Mutating a nanobody against a Chitinophaga DUF7674 protein

The target was a DUF7674 domain-containing protein from Chitinophaga.

Target sequence: MINQYEVPALIEDTVPVLRKALHQFPAVFHIYETVTCLSNYTLQQLRERHYSRAMPCLQLAGRLYERGNAVVKSAIEAHFLPALSAIPVADAVNRIKLYSLIPASLYNQFIQQQLSGHTQINPQ

Starting nanobody, numbered sequentially rather than by an antibody scheme: QLQLVESGGGLVQAGGSLRLSCTASGSTYTAGWFRQGPGKEREFVAVIESASGTTYYVDSVKGRFTISRDNAKNTLYLQMNSLKSEDTAVYYCAAQPNPNSYTAYWGKGTRVTVSS

Computed backbone of the complex, before any changes:
Amino acid sequence: MINQYEVPALIEDTVPVLRKALHQFPAVFHIYETVTCLSNYTLQQLRERHYSRAMPCLQLAGRLYERGNAVVKSAIEAHFLPALSAIPVADAVNRIKLYSLIPASLYNQFIQQQLSGHTQINPQ
Amino acid sequence: QLQLVESGGGLVQAGGSLRLSCTASGSTYTAGWFRQGPGKEREFVAVIESASGTTYYVDSVKGRFTISRDNAKNTLYLQMNSLKSEDTAVYYCAAQPNPNSYTAYWGKGTRVTVSS
């Protein structure tokens, strides 16, 4: 099982460009901020249609979700998957490509978040 | 400001043992050991969480290394048994002073060299 103290090194090994960002804070003690660095980079690559750069990030998040302890799984659910919802629904080509790239380990949880993410803003 | 000082590193033959110590200038919350081998990035070795006493280890050291602490002495220990050449690294102590700190403190490191 992967624990939260292993995650920064796994991200740096997979996504070397994030080393500088992860060294801006004590990442080994801040799993949510660490996962947020990965999710922000992944979202940026998807928005720019850099799928070859986004795919390793998605695969790493999938491995972290599948092999992670409860803390790591919770961080992926709370801080990685929600970022993917920022891809506009109207950008159908990008969303179809995203769905094709999401690892099997994440797919059901991602779809559940998409279905529950239709929260309306109520006037008060 | 928290100060951390490691000691106990040295040259040891494979299969041997070493005990590392890290003395803090004050109380710590979560504290642990990290290492950087030649030409490698710094990696997690072991952590002990203050409140629960829960310990975590990287898989490559499980069953060989033991992290412990002595709160009366503000000292963190790493007992390293059955040492391998792959364990050769500079070992760093790191700690949070409290659970909400965005600041962590690191020692300067102590060198461990495992010869064949």

All structures and binding outcomes here were predicted by computation, and none was measured.

The first candidate carried E49L/A94F. In the starting binder, Glu49 hydrogen-bonded to target Tyr5, and Ala94 lay against target Phe29. With these mutations, the binder's predicted hold on the target loosened sharply. No reliable pose emerged, and the start remained the working design. Leucine could not supply the hydrogen bond, and phenylalanine may have crowded Phe29, but the two effects were not separated.

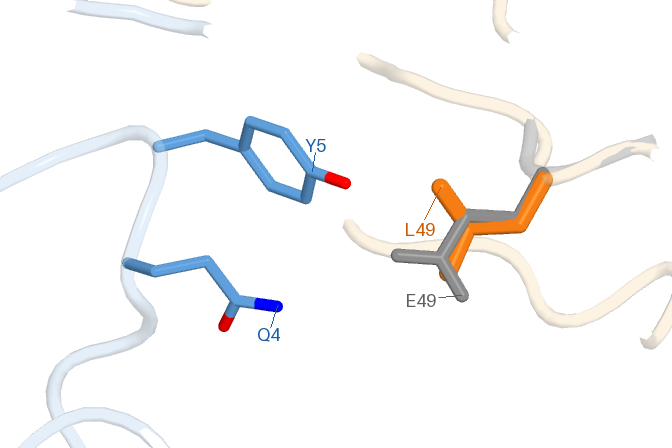
E49L is overlaid on the earlier pose near target Gln4 and Tyr5, with the old side chain gray, the new one orange and target residues blue. Here and below, any dashes link polar atoms that lie close in one sampled model; the text goes by what most predictions agree on, which may be fewer bonds.

The next candidate was Y56L/Y102R. Binder Tyr56 touched target Asn3 and Tyr5, while Tyr102 rested on target His30 and Glu33 and hydrogen-bonded to the latter. As a result of the pair, predicted affinity was gained, and this became the working design. Leu56 kept both neighbors, whereas Arg102 only grazed target Pro26. These sparser contacts did not explain the gain.

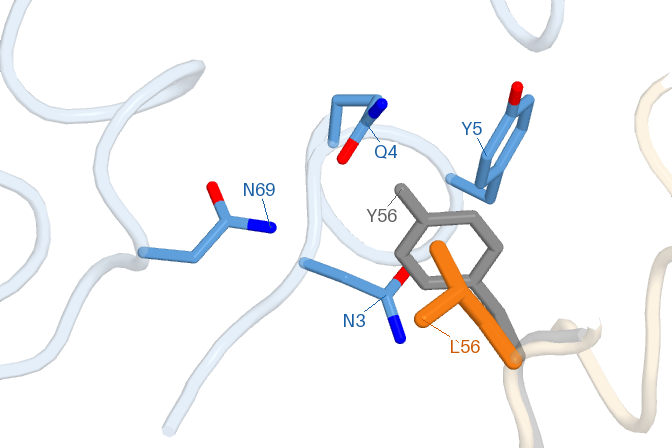
Y56L is shown with target Asn3, Gln4, Tyr5 and Asn69.

T30L/L56I/Q96V/A104L changed binder residues that touched, respectively, target Tyr5 and Phe29, Asn3 and Tyr5, Phe29 alone, and Pro26 and Phe29. Following these mutations, the target was expected to be bound far worse than by the working design. The binder could not be placed with confidence. Reshaping so much of the surface around Phe29 may have spoiled the fit.

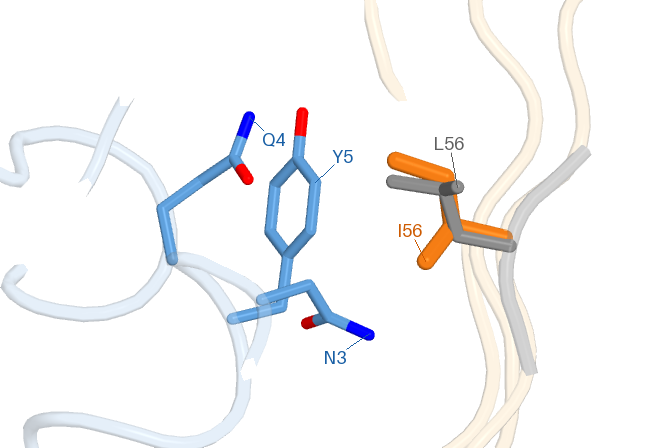
L56I is overlaid on the earlier pose beside target Asn3, Gln4 and Tyr5.

Another candidate combined V47W/S101R/R102I/A104M. Binder Val47 touched target Tyr5, Ser101 made a backbone hydrogen bond to target His30, Arg102 brushed target Pro26, and Ala104 met target Pro26 and Phe29. With this set, the modelled hold became much looser, leaving no dependable pose. Three small side chains had grown considerably, so crowding was plausible, though no single mutation could be blamed.

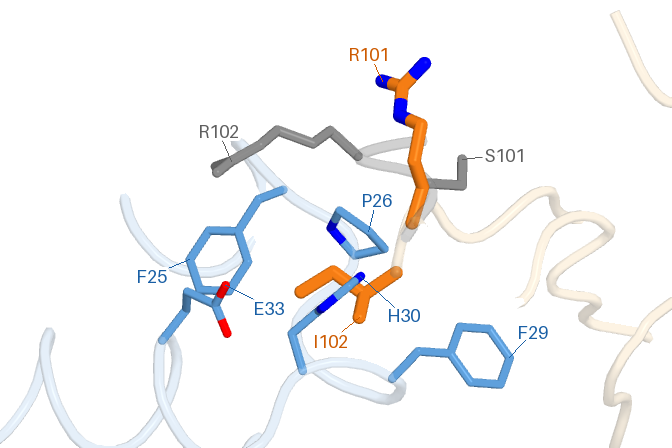
R102I and S101R are overlaid on the earlier pose near target Phe25, Pro26, Phe29, His30 and Glu33.

T30V altered only binder Thr30, which lay against target Tyr5 and Phe29. As a result, much of the predicted affinity was lost, and the binding position became uncertain. Valine is nearly the same shape as threonine, with a methyl in place of the hydroxyl, so the hydroxyl probably mattered in these surroundings.

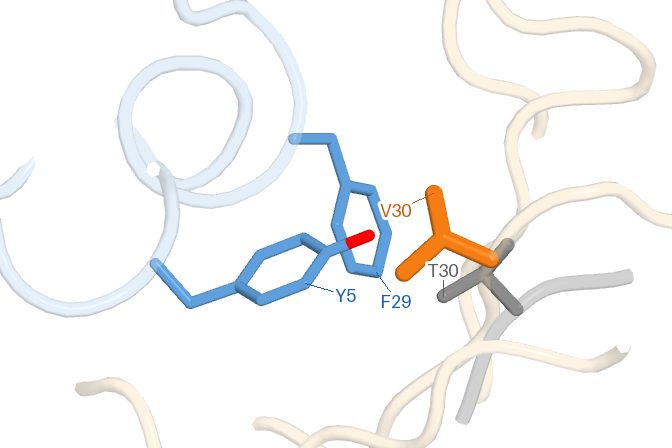
T30V is shown with target Tyr5 and Phe29.

T30I placed a larger side chain at the same spot beside target Tyr5 and Phe29. Following this mutation, the target was predicted to be bound far less well than by the working design. Ile30 kept both contacts, but binder Glu49 no longer rested on Tyr5, and Ser101 lost its bond to target His30. Binder Asp59 gained a hydrogen bond to the backbone of target Met1, while Glu41 approached the like charge of target Asp13. The cost seemed to arise from disturbances elsewhere in the interface.

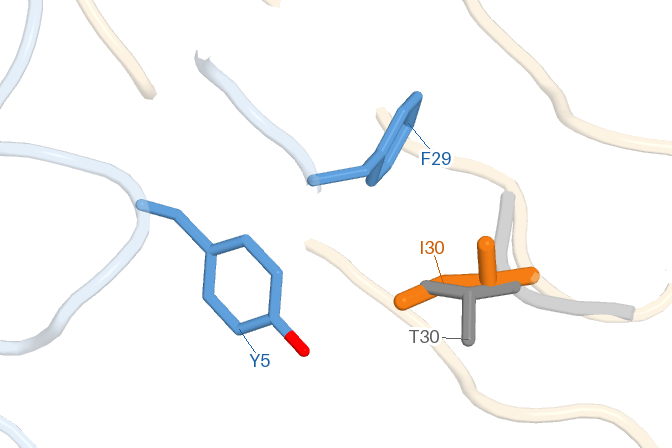
T30I is shown with target Tyr5 and Phe29.

S101I replaced the binder serine that made a backbone hydrogen bond to target His30. With it, the computed hold weakened greatly, and no convincing pose was found. A backbone bond does not directly need the serine side chain, but bulky, branched isoleucine may have disfavored the loop shape that allowed it.

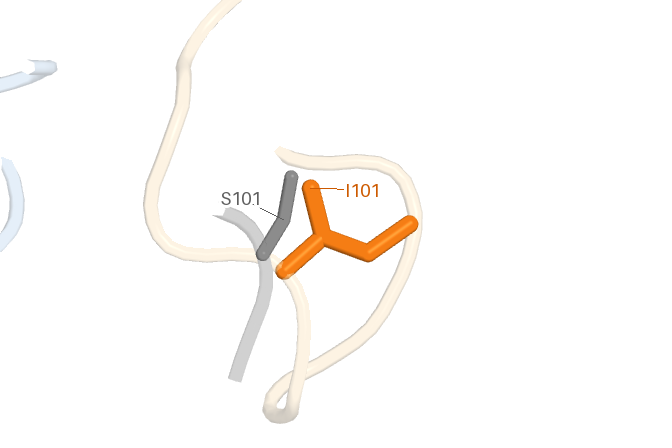
S101I is overlaid on the earlier pose, with no target residue close enough to draw.

Q96L/S101Y changed that serine again, along with binder Gln96, a neighbor of target Phe29. As a result, predicted affinity fell steeply, and the complex could not be modelled reliably. This fitted a need for a small residue at position 101, although the pair did not isolate it.

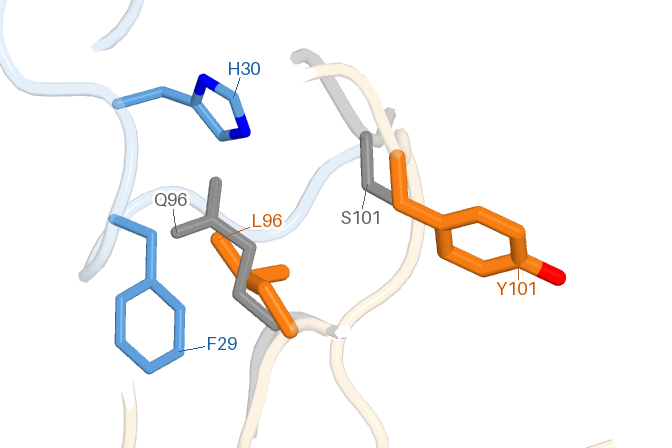
Q96L and S101Y are shown with target Phe29 and His30.

V47I added one carbon to binder Val47, which sat against target Tyr5. Following this change, the target was expected to be bound much more weakly than by the working design. No trustworthy pose remained, suggesting that there was little spare room beside Tyr5.

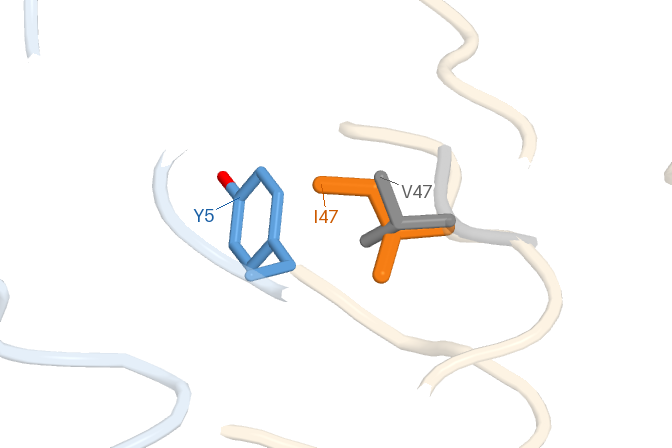
V47I is overlaid on the earlier pose next to target Tyr5.

T28I/T30I/L56Y/Q96L came next. Binder Thr28 had no lasting target contact, Thr30 touched target Tyr5 and Phe29, Leu56 touched target Asn3 and Tyr5, and Gln96 touched Phe29. With these mutations, the predicted hold tightened, and all four entered the working design. The restored Tyr56 also reached target Gln4. Binder Ile30, Leu96 and now Phe34 gathered against Phe29, while Trp106 left target Val28.

A more hydrophobic cluster around the Phe29 ring may have helped, though no mutation could be credited alone. T30I had been very costly by itself, so its effect apparently depended on the accompanying changes.

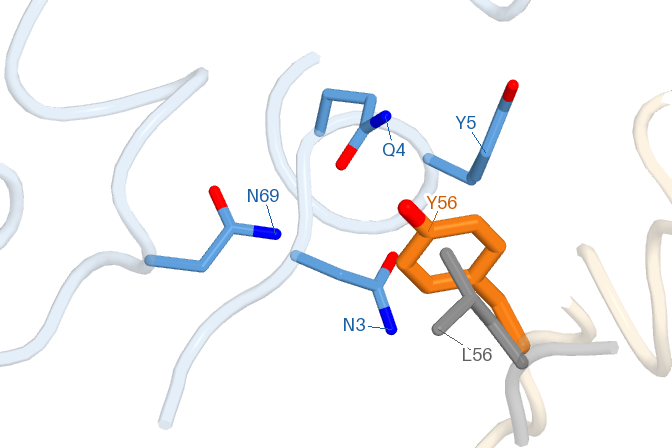
L56Y is shown with target Asn3, Gln4, Tyr5 and Asn69.

P97A replaced a binder proline that had no persistent contact with the target. Predicted affinity was essentially neither gained nor lost, and the working design kept Pro97. Alanine made no steady contact either, and the proline's rigidity seemed dispensable.

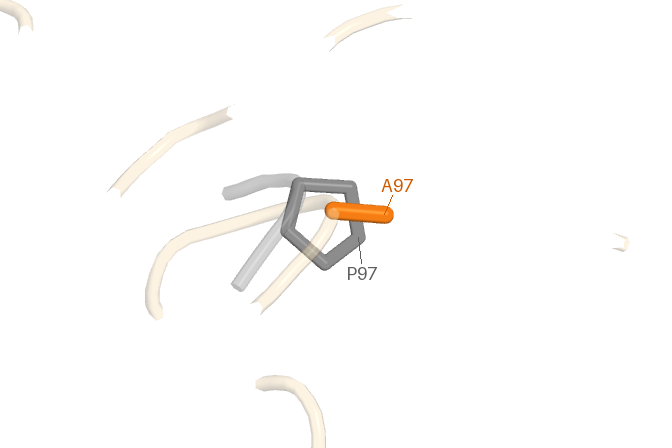
P97A is shown, with no target residue near enough to draw.

R102Y restored the original tyrosine in place of binder Arg102, which by now formed a salt bridge with target Glu33. Following the reversal, the target was predicted to be bound worse than by the working design, so arginine stayed. Tyr102 touched target Phe25 and Glu33 and hydrogen-bonded to Glu33. A neutral donor probably suited that carboxylate less well than a positive charge did.

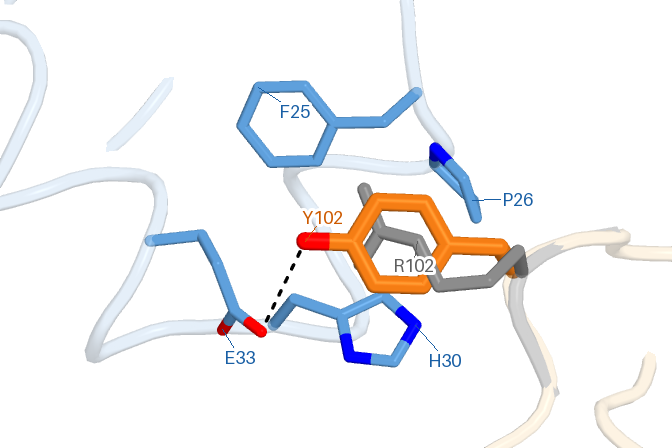
R102Y is shown with target Phe25, Pro26, His30 and Glu33.

V47F/E49N/A94F/L96F addressed two patches. Binder Val47 and Glu49 lay against target Tyr5, with Glu49 hydrogen-bonding to it and to target Gln4, while Ala94 and Leu96 met target Phe29. With these mutations, the modelled hold slackened drastically, and no credible pose was obtained. Three new rings may have overfilled the space around the target's own aromatic residues, and the shorter Asn49 may have fallen short of its partners.

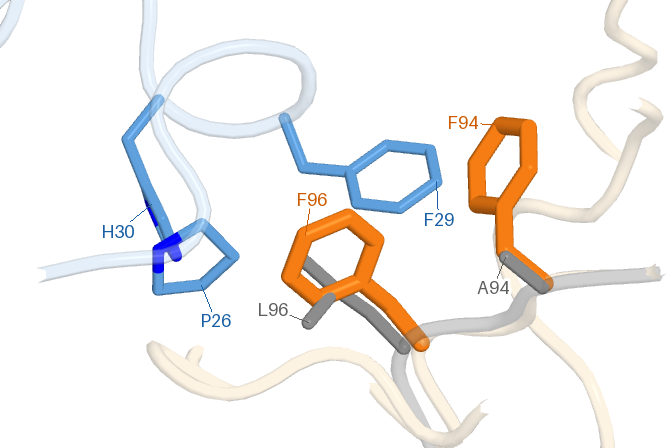
L96F and A94F are overlaid on the earlier pose near target Pro26, Phe29 and His30.

In I30S/S52T/T54S/L96K, the outgoing binder residues Ile30 and Leu96 touched target Phe29, whereas Ser52 and Thr54 had no stable target contact. As a result of these changes, a large loss of affinity was predicted. Ser30 and Lys96 still touched Phe29, and the lysine hydrogen-bonded to its backbone, but the pose moved. Binder Phe44 traded target Tyr5 and Glu6 for Val28, and binder Tyr56 lost Gln4. Making the cluster around Phe29 more polar may have displaced the binder.

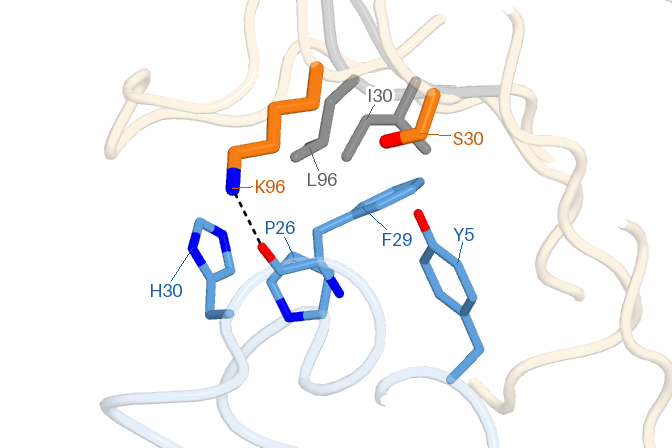
L96K and I30S are shown with target Tyr5, Pro26, Phe29 and His30.

T54S was then tried alone, removing a methyl group from a binder residue with no steady target contact. Following this mutation, the target was expected to be bound better, and the candidate became the working design. Ser54 also made no lasting contact, and binder Glu41 drew near the like-charged target Asp13, so the contacts did not account for the gain. A favorable mutation had nonetheless been hidden in the preceding unfavorable set.

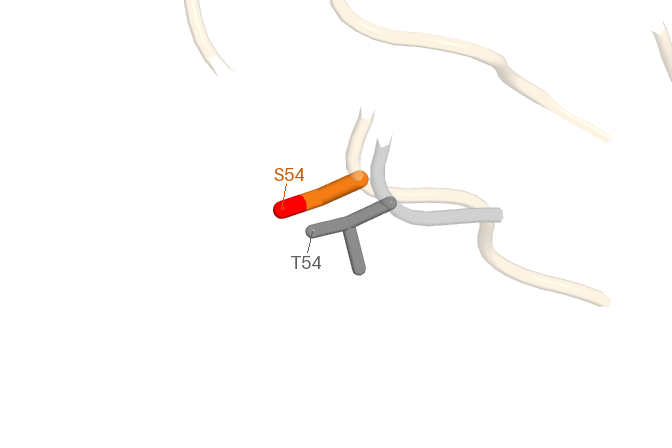
T54S is shown, with no target residue within drawing distance.

I30V/S50W/L96K/N100D changed binder Ile30 and Leu96, both against target Phe29, and Ser50 and Asn100, neither in steady contact with the target. With these mutations, the predicted hold loosened greatly, and none was kept. Val30 still touched Phe29, while Lys96 bonded to its backbone and lay against it and target His30. The pose shifted, with binder Phe44 leaving target Asn3 and meeting Val28. Both candidates containing Lys96 had moved similarly, which cast suspicion on the lysine, although both also changed position 30.

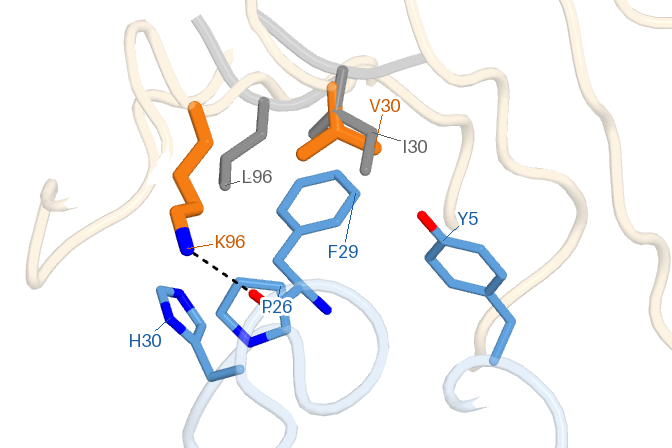
L96K and I30V are shown with target Tyr5, Pro26, Phe29 and His30.

The best design overall carried T28I/T30I/T54S/Q96L/Y102R. It was predicted to bind far better than the start, with a confidently modelled interface.

Final sequence: QLQLVESGGGLVQAGGSLRLSCTASGSIYIAGWFRQGPGKEREFVAVIESASGSTYYVDSVKGRFTISRDNAKNTLYLQMNSLKSEDTAVYYCAALPNPNSRTAYWGKGTRVTVSS

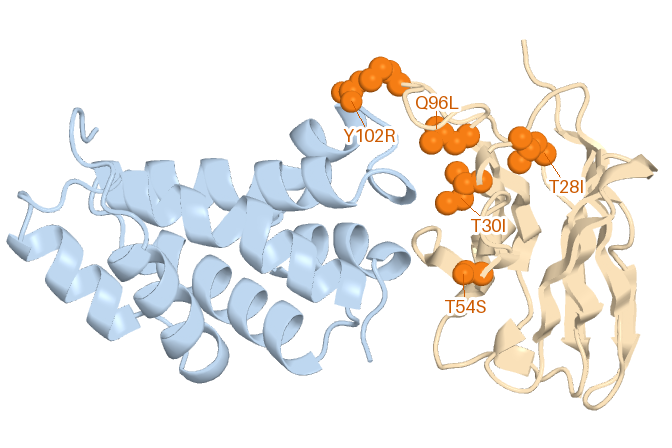
The whole final complex is shown with the target pale blue, the binder pale orange and the side chains that differ from the start as orange spheres.

The predictions favored a binder built around two target rings, Phe29 and Tyr5. Phe29 was best served by a nonpolar surround of binder Ile30, Phe34 and Leu96, with small alanines at 94 and 104, although Ile30 and Leu96 were favored only as part of a joint change. The target patch around Tyr5 and Asn3 was met by aromatic Phe44 and Tyr56, compact Val47 and hydrogen-bonding Glu49. In the binder's long loop, the models preferred small Ser101, with its backbone bond to target His30, and positive Arg102 opposite target Glu33. Serine was also preferred to threonine at binder position 54, for no evident reason.

The predictions argued against enlarging binder Val47 or Ser101, and against replacing Thr30 with valine or isoleucine in isolation. Less directly, since these came only in combinations, they disfavored phenylalanine at 94, lysine at 96, larger residues at 104 and the loss of Glu49.